Nanobody design against a Bacteroidota carboxypeptidase regulatory-like domain-containing protein

Target: MKLLKIVSILLFTTLALYACKKEAGTGGTNTITGKVFATDFNKEYTKIQGEYYIPDYRVYIVYGTENSMYDDDFDTDYNGAYEFNYLRKGTYTIYTYSIDTVEKNYQKLVPIKQTVEITGKNEVIVLPDFKIFTE

Starting nanobody, numbered sequentially along the chain: QVQLQESGGGLVQAGGSLRLSCAASGSILIILIMGWYRQAPGKQRELLASISYLGFTDYADSVKDRFTISRDNAKNTVYLQINSLKPEDTAVYYCNSFSVTLSGDYGFYWGQGTQVTVSS

Predicted structure:
Amino acid sequence: MKLLKIVSILLFTTLALYACKKEAGTGGTNTITGKVFATDFNKEYTKIQGEYYIPDYRVYIVYGTENSMYDDDFDTDYNGAYEFNYLRKGTYTIYTYSIDTVEKNYQKLVPIKQTVEITGKNEVIVLPDFKIFTE
Amino acid sequence: QVQLQESGGGLVQAGGSLRLSCAASGSILIILIMGWYRQAPGKQRELLASISYLGFTDYADSVKDRFTISRDNAKNTVYLQINSLKPEDTAVYYCNSFSVTLSGDYGFYWGQGTQVTVSS
């Protein structure tokens, strides 16, 4: 069983070192882009006032997958689009906020997250729409 | 997906009352809004009342003195108490919901309707 323990330790340390050597951040040639689609409630939550790609809505990027402070943000344009430019290879977490609709009162915001890995150069990666609830 | 089934319609004399029920079933995470509509022959469908998950209500002016919406979140059921019925209340009554499914999809879902007929 010494070989299995050694392989397990090597696998764990390799995964940890690989994560540390993924140098997500600016200085590359890649772009992550997408849109934010909102379902807009009235204040009483008794009707839907509209459904639209929401402008001026903040989207956040984390260089990596850890629960750390965001590294950059982008307020969506008048088409509801966001973009993060000049990205190196690596793993990125993109998130924005929505009203919590699951067994919560509507006063709480929850993050909606997407993780993406960039492995190439000169790529434009289009993420699925963020679908959020707002009032 | 989400299915809605209305019940409690029927024939009633003017001045009478009925209690409509609408039970939701299917792959439901939460029902954010439930509502009642009606459509009389030759007329457009009209919204009568809606109720939020937290119990806030909204009523059409034409019915707010006679109709009461309520919901039982544990049963995924909405009720419409309709009082002081008039012949002009004769219509097919539909329930509808804005719901989130267990897969995270969301949207509006409609029942097939229940007939309410008010005789003079």
């Amino acid at each position: 069983m010494k070989l299995l323990k050694i392989v397990s330790i090597l696998l764990f340390t390799t995964l940890a070192l690989y994560a540390c050597k993924k140098e997500a951040g600016t200085g590359g040639t890649n772009t992550i882009t997408g849109k934010v689609f909102a379902t807009d409630f009235n204040k009483e939550y008794t009707k839907i006032q509209g459904e639209y790609y929401i402008p001026d809505y903040r989207v956040y990027i984390v260089y990596g997958t850890e629960n750390s402070m965001y590294d950059d943000d982008f307020d969506t344009d008048y088409n509801g689009a966001y973009e993060f430019n000049y990205l190196r290879k690596g793993t990125y977490t993109i998130y924005t906020y929505s009203i919590d609709t699951v067994e919560k009162n509507y006063q709480k915001l929850v993050p909606i997250k997407q993780t993406v890995e960039i492995t190439g150069k000169n790529e434009v990666i289009v993420l699925p729409d963020f679908k959020i609830f707002t009032e | 997906q989400v299915q809605l089934q209305e019940s409690g319609g029927g024939l009633v004399q003017a001045g009478g009352s009925l209690r409509l029920s609408c039970a939701a079933s299917g792959s439901i995470l939460i029902i954010l809004i439930m509502g009642w509509y009606r459509q009389a022959p030759g007329k457009q469908r009209e919204l009568l009342a809606s109720i939020s998950y937290l119990g806030f209500t909204d009523y059409a002016d034409s019915v707010k003195d006679r109709f009461t919406i309520s919901r039982d979140n544990a049963k995924n059921t909405v009720y419409l108490q309709i009082n002081s019925l008039k012949p002009e209340d004769t219509a097919v009554y539909y329930c509808n919901s804005f719901s989130v499914t267990l897969s995270g999809d969301y949207g509006f879902y409609w029942g097939q309707g229940t007939q309410v007929t008010v005789s003079s």

Every structure and binding effect described here is predicted by computer, not measured.

1. What happens when the binder's CDR3 takes the swap Y106W? The predicted effect is negative, and the starting design stays. Binder Tyr106 lies against target Lys131 and Phe133, whereas the mutant cannot be placed reliably on the target. The larger tryptophan ring may fit that spot poorly.

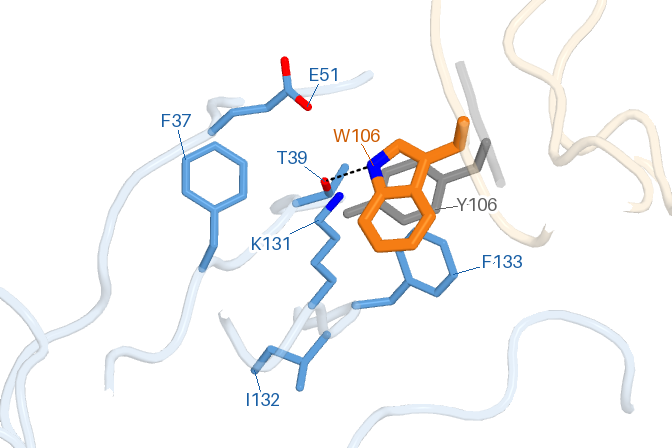
Y106W near target Lys131 and Phe133, with the old side chain gray, the new one orange and target residues blue. Dashes in these pictures mark polar contacts in a single prediction; the text follows the consensus of the predictions, so the two can differ.

2. How does F56Y, in CDR2, affect the binder? Predicted binding is about the same, and the swap is not kept. Either ring rests against target Glu44, so the added hydroxyl seems to contribute little.

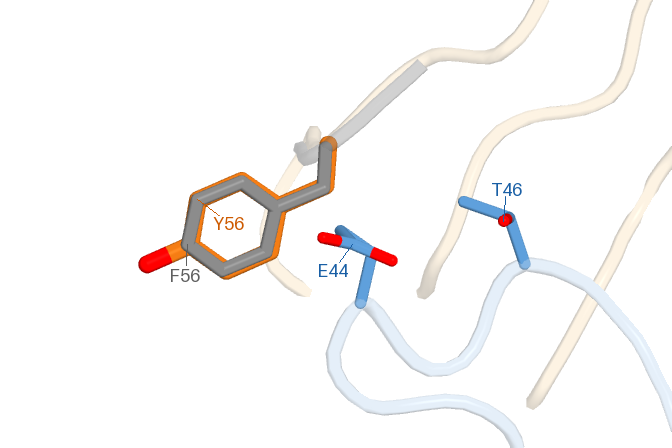
F56Y beside target Glu44 and Thr46.

3. What about L32P, F56I and F108R together? This mutant is a poorer predicted binder, with an uncertain binding position. In the starting design, binder Leu32 meets target Thr101, Tyr106 and Phe133, Phe56 meets target Glu44, and Phe108 meets target Ile48. Proline could distort CDR1, and arginine brings charge to a greasy contact, but no single swap can be blamed.

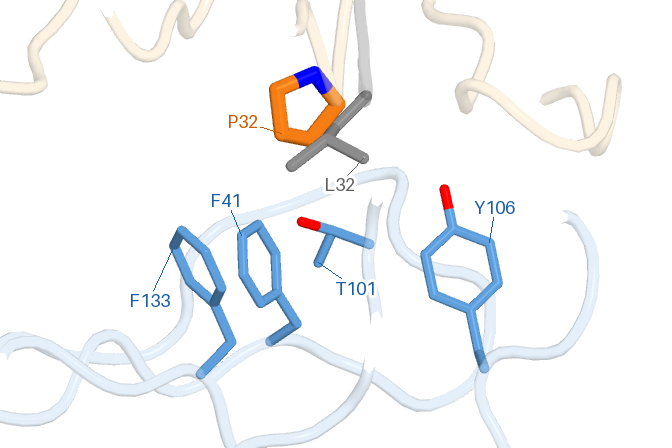
L32P among target Phe41, Thr101, Tyr106 and Phe133.

4. How does the binder fare with S52K in CDR2? The swap is predicted to diminish binding sharply. Binder Ser52 sits against target Tyr45, and with lysine no dependable complex emerges. A long side chain probably lacks room there.

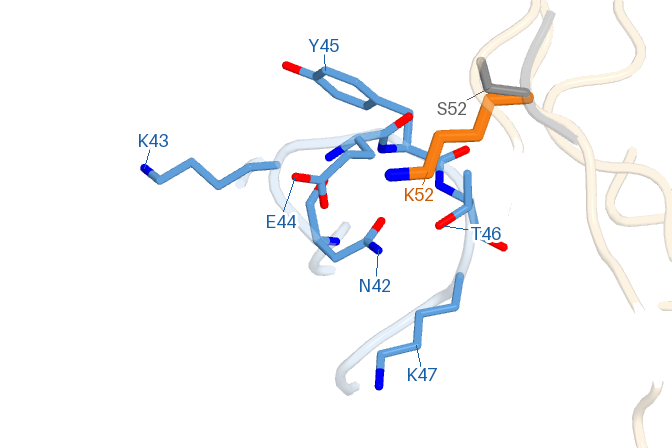
S52K overlaid on the earlier design's pose, near target Glu44, Tyr45 and Thr46.

5. What does F98L do in CDR3? The mutant comes out far behind in the prediction. Binder Phe98 touches target Thr39, Phe41, Ile48 and Phe133, a largely hydrophobic patch. Leucine is also hydrophobic, yet it leaves the docking in doubt, which suggests that the ring's size or flat shape matters.

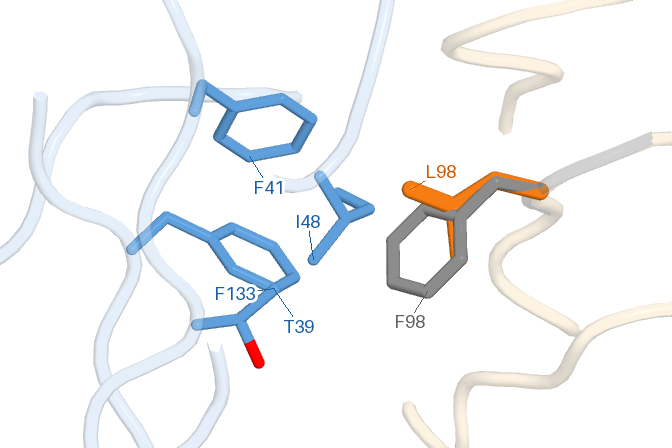
F98L overlaid on the earlier design's pose, with target Thr39, Phe41, Ile48 and Phe133.

6. What follows from S52Y? By the model, the mutant is much less likely to bind. Binder Ser52's contact with target Tyr45 gives way to an unresolved interface. Tyrosine and lysine differ in chemistry but both dwarf serine, so crowding is the likely shared cause.

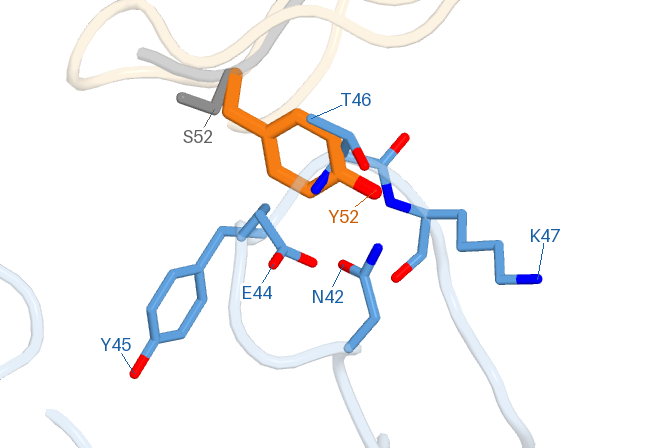
S52Y overlaid on the earlier design's pose, near target Glu44, Tyr45 and Thr46.

7. How do L32F, Y53H and F98T work in combination? The predicted effect is strongly negative, and the mutant's placement is unreliable. Binder Tyr53 only grazes target Tyr106, while Leu32 and Phe98 both reach target Phe133. Given F98L, losing the Phe98 ring could be enough, though these swaps are not tested separately.

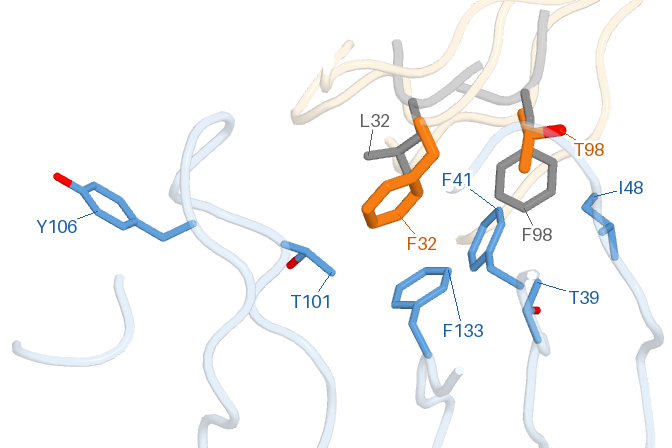
L32F and F98T with target Phe41, Ile48, Tyr106 and Phe133.

8. What comes of I33L, S50A and T57V? The result is a much poorer predicted binder with no trustworthy docked structure. Binder Ile33 nestles among target Phe41, Tyr45, Thr46, Lys47 and Ile48. Binder Ser50 hydrogen-bonds to the backbone of target Thr46, which Thr57 merely brushes. Alanine cannot make that bond and leucine branches differently from isoleucine, so either swap might be costly.

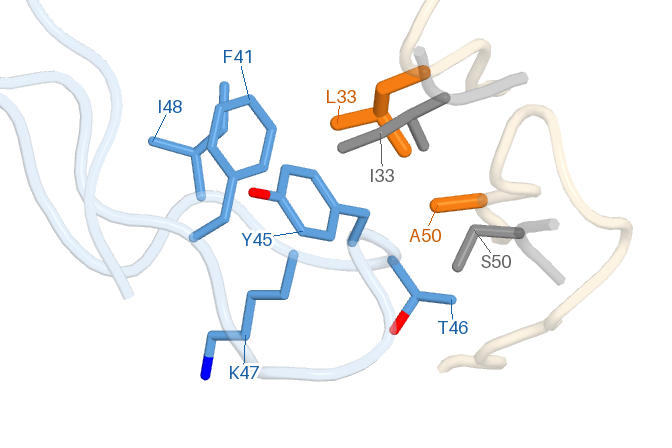
I33L and S50A with target Phe41, Tyr45, Thr46, Lys47 and Ile48.

9. What is the effect of F98I? Predicted binding is greatly diminished, and the starting design is still the best design so far. As with leucine, the model finds no convincing fit once the binder's ring is gone. An aliphatic side chain apparently cannot replace it against target Phe41, Ile48 and Phe133.

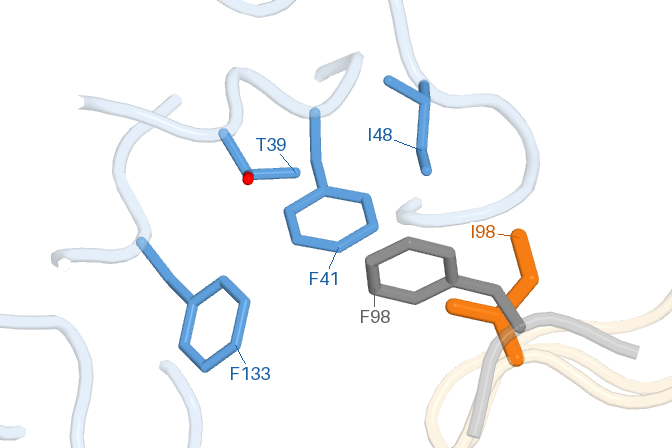
F98I facing target Thr39, Phe41, Ile48 and Phe133.

10. Where do L32I, L54R and F56Y take the design? The mutant comes out ahead in the prediction and becomes the best design so far, with all three swaps carried forward. Binder Ile32 keeps target Thr101 and Phe133 and trades target Tyr106 for Phe41 and Tyr45. Binder Arg54 only skims target Lys104 and Tyr106, where leucine lay firmly against that tyrosine, and Tyr56 stays on target Glu44. Ile32's new aromatic neighbors may explain the gain, but no mutant isolates that swap.

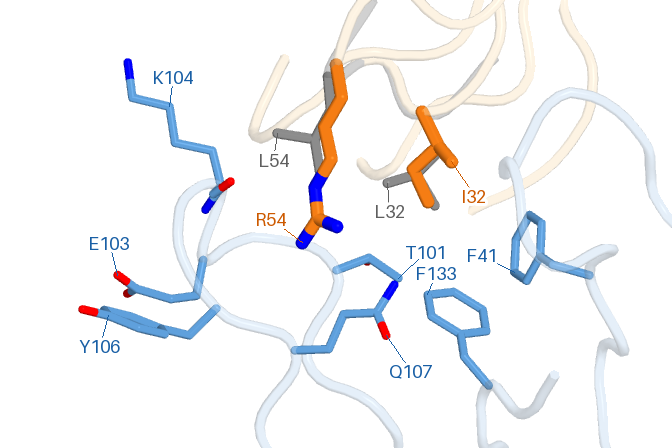
L32I and L54R near target Phe41, Thr101, Lys104, Tyr106 and Phe133.

11. How does this design respond to F98D? It becomes far less likely to bind, by the model. Binder Phe98 here lies against target Phe41, Ile48 and Phe133, and aspartate leaves the complex ill-defined. Besides removing the ring, the swap would put a charge into a hydrophobic patch, which is usually expensive.

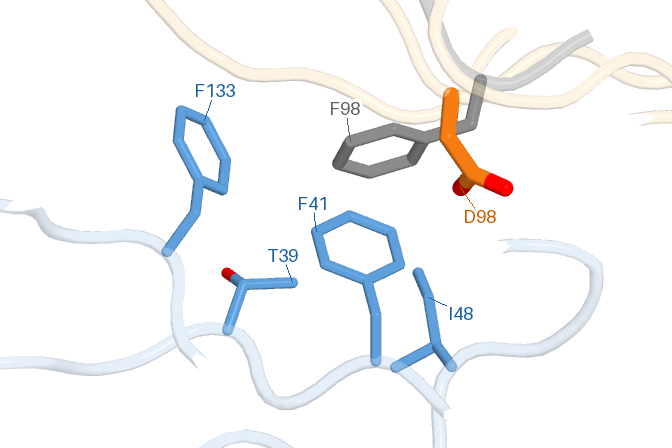
F98D facing target Thr39, Phe41, Ile48 and Phe133.

12. What does T57V do by itself? The mutant is about level in the prediction and is not adopted. Threonine and valine alike make only glancing contact with target Thr46. This hints that the large loss in mutant 8 came from I33L, S50A or both, although the background differs.

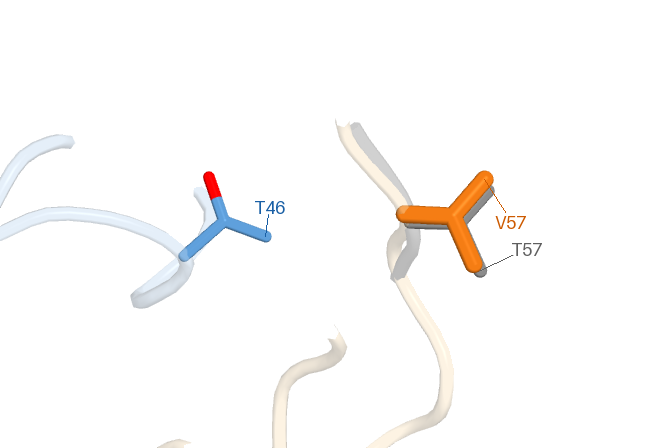
T57V beside target Thr46.

13. What happens with S52Q? The predicted effect is negative and large. In the best design so far, binder Ser52 touches target Tyr45 and hydrogen-bonds to the backbone of target Glu44. Glutamine is also polar, but the mutant has no credible docked position, again suggesting a space suited to a small residue.

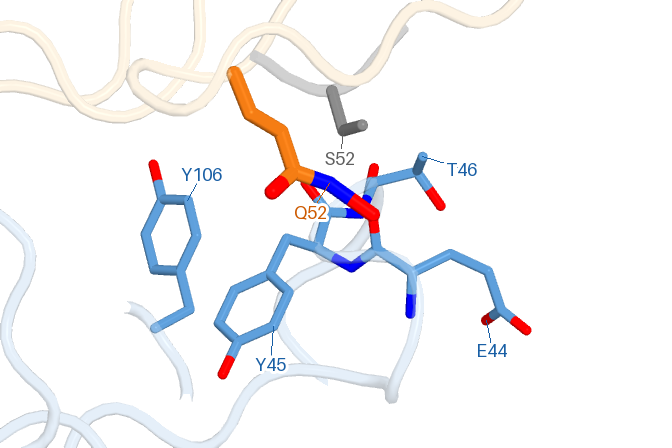
S52Q near target Glu44, Tyr45, Thr46 and Tyr106.

14. What does Y106I bring to the binder? It is predicted to diminish binding substantially. Isoleucine keeps the tyrosine's contact with target Phe133 but loses target Lys131. Elsewhere, binder Phe98 gains target Thr39, while Ile32 loses target Tyr45. With tryptophan also behind, tyrosine seems to have the size and shape to span Lys131 and Phe133.

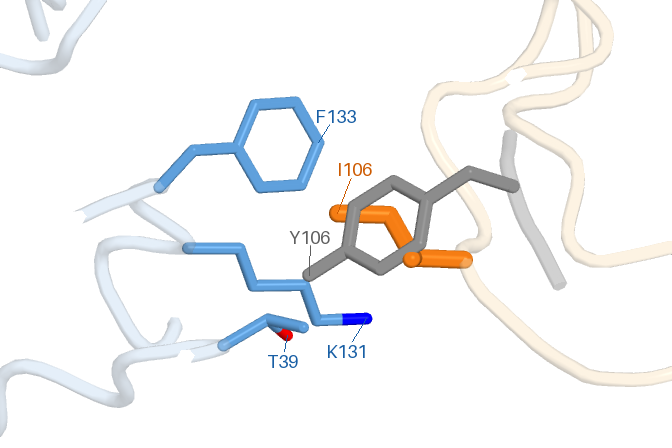
Y106I with target Thr39, Lys131 and Phe133.

15. How does I30D, in CDR1, play out? It is predicted to boost binding greatly, and the mutant is now the best design so far. Binder Ile30 hardly reaches target Thr101, whereas Asp30 sits against target Thr101, Lys104 and Tyr106 and hydrogen-bonds to that tyrosine. The backbone of binder Leu29 gains a hydrogen bond to target Lys104. Binder Ile32 and Tyr53 settle against target Tyr106, though Ile32 loses target Thr101 and Phe133. A short, negative side chain plausibly suits this polar, lysine-bearing loop.

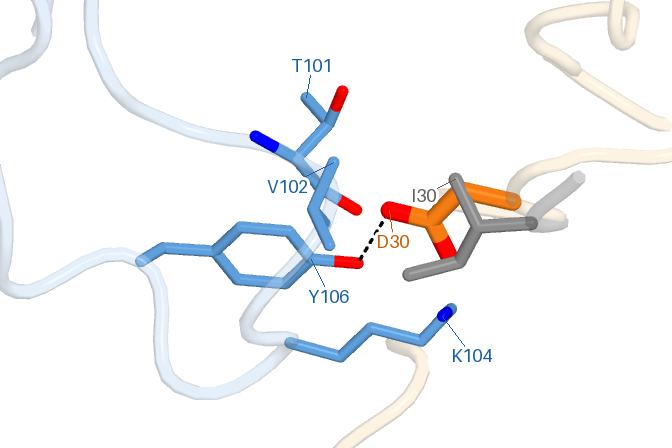
I30D with target Thr101, Val102, Lys104 and Tyr106.

16. What results from L29S, D30N and R54D? The mutant falls far behind in the prediction and is dropped. Binder Ser29 is only loosely near target Val102 and Lys104, losing Leu29's packing against the first and backbone hydrogen bond to the second. Binder Asn30 still touches target Lys104, hydrogen-bonds to target Tyr106 and adds a bond to the target's Thr101 backbone, but it lacks the charge. Binder Asp54 gives up arginine's contact with target Asn105, while Ile32 regains target Thr101 and Phe133. The grip on this loop appears weaker, though each swap's share is unknown.

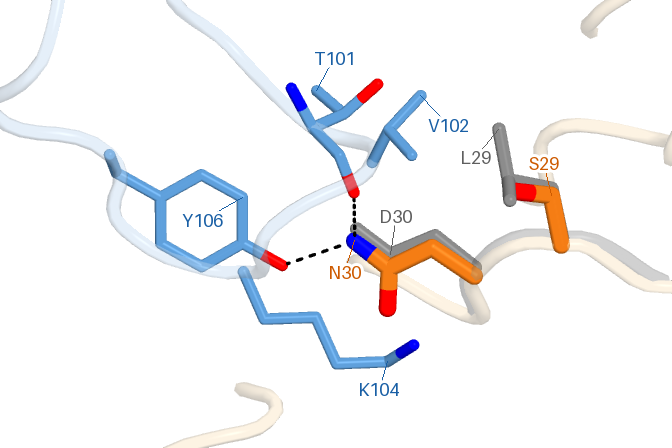
D30N and L29S with target Thr101, Val102, Lys104 and Tyr106.

The best design overall is mutant 15, which carries I30D, L32I, L54R and F56Y. It has a confidently modelled interface and is a far better predicted binder than the start.

Its sequence: QVQLQESGGGLVQAGGSLRLSCAASGSILDIIIMGWYRQAPGKQRELLASISYRGYTDYADSVKDRFTISRDNAKNTVYLQINSLKPEDTAVYYCNSFSVTLSGDYGFYWGQGTQVTVSS

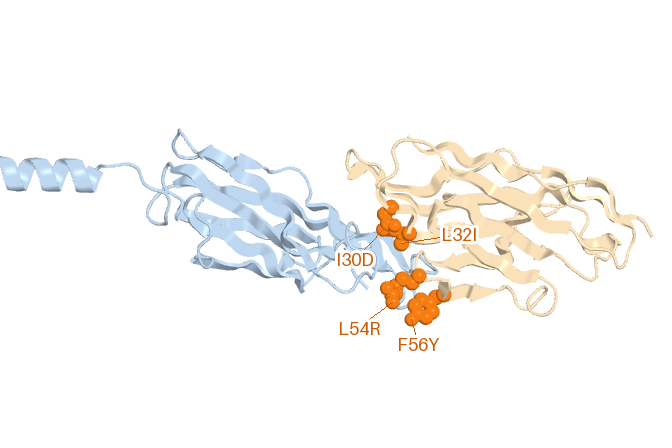
The final complex, with the target pale blue, the binder pale orange and side chains that differ from the start as orange spheres.

What does this target want from a binder? The predictions favor aromatic rings on its hydrophobic strand surface: binder Phe98 against target Thr39, Phe41, Ile48 and Phe133, and binder Tyr106 across target Lys131 and Phe133. Along the target loop from Glu44 to Ile48, they favor a small serine at binder position 52. The best design also holds that loop with Ile32, Ile33, a backbone hydrogen bond from Ser50 and a salt bridge from Asp58 to target Lys47, though none of these is tested alone. At the target loop from Thr101 to Tyr106, they favor aspartate at binder position 30, with Leu29 beside it.

Binder position 56 tolerates phenylalanine or tyrosine, and position 57 threonine or valine. The predictions argue against bulk at 52, aliphatic or charged replacements at 98, and tryptophan or isoleucine at 106.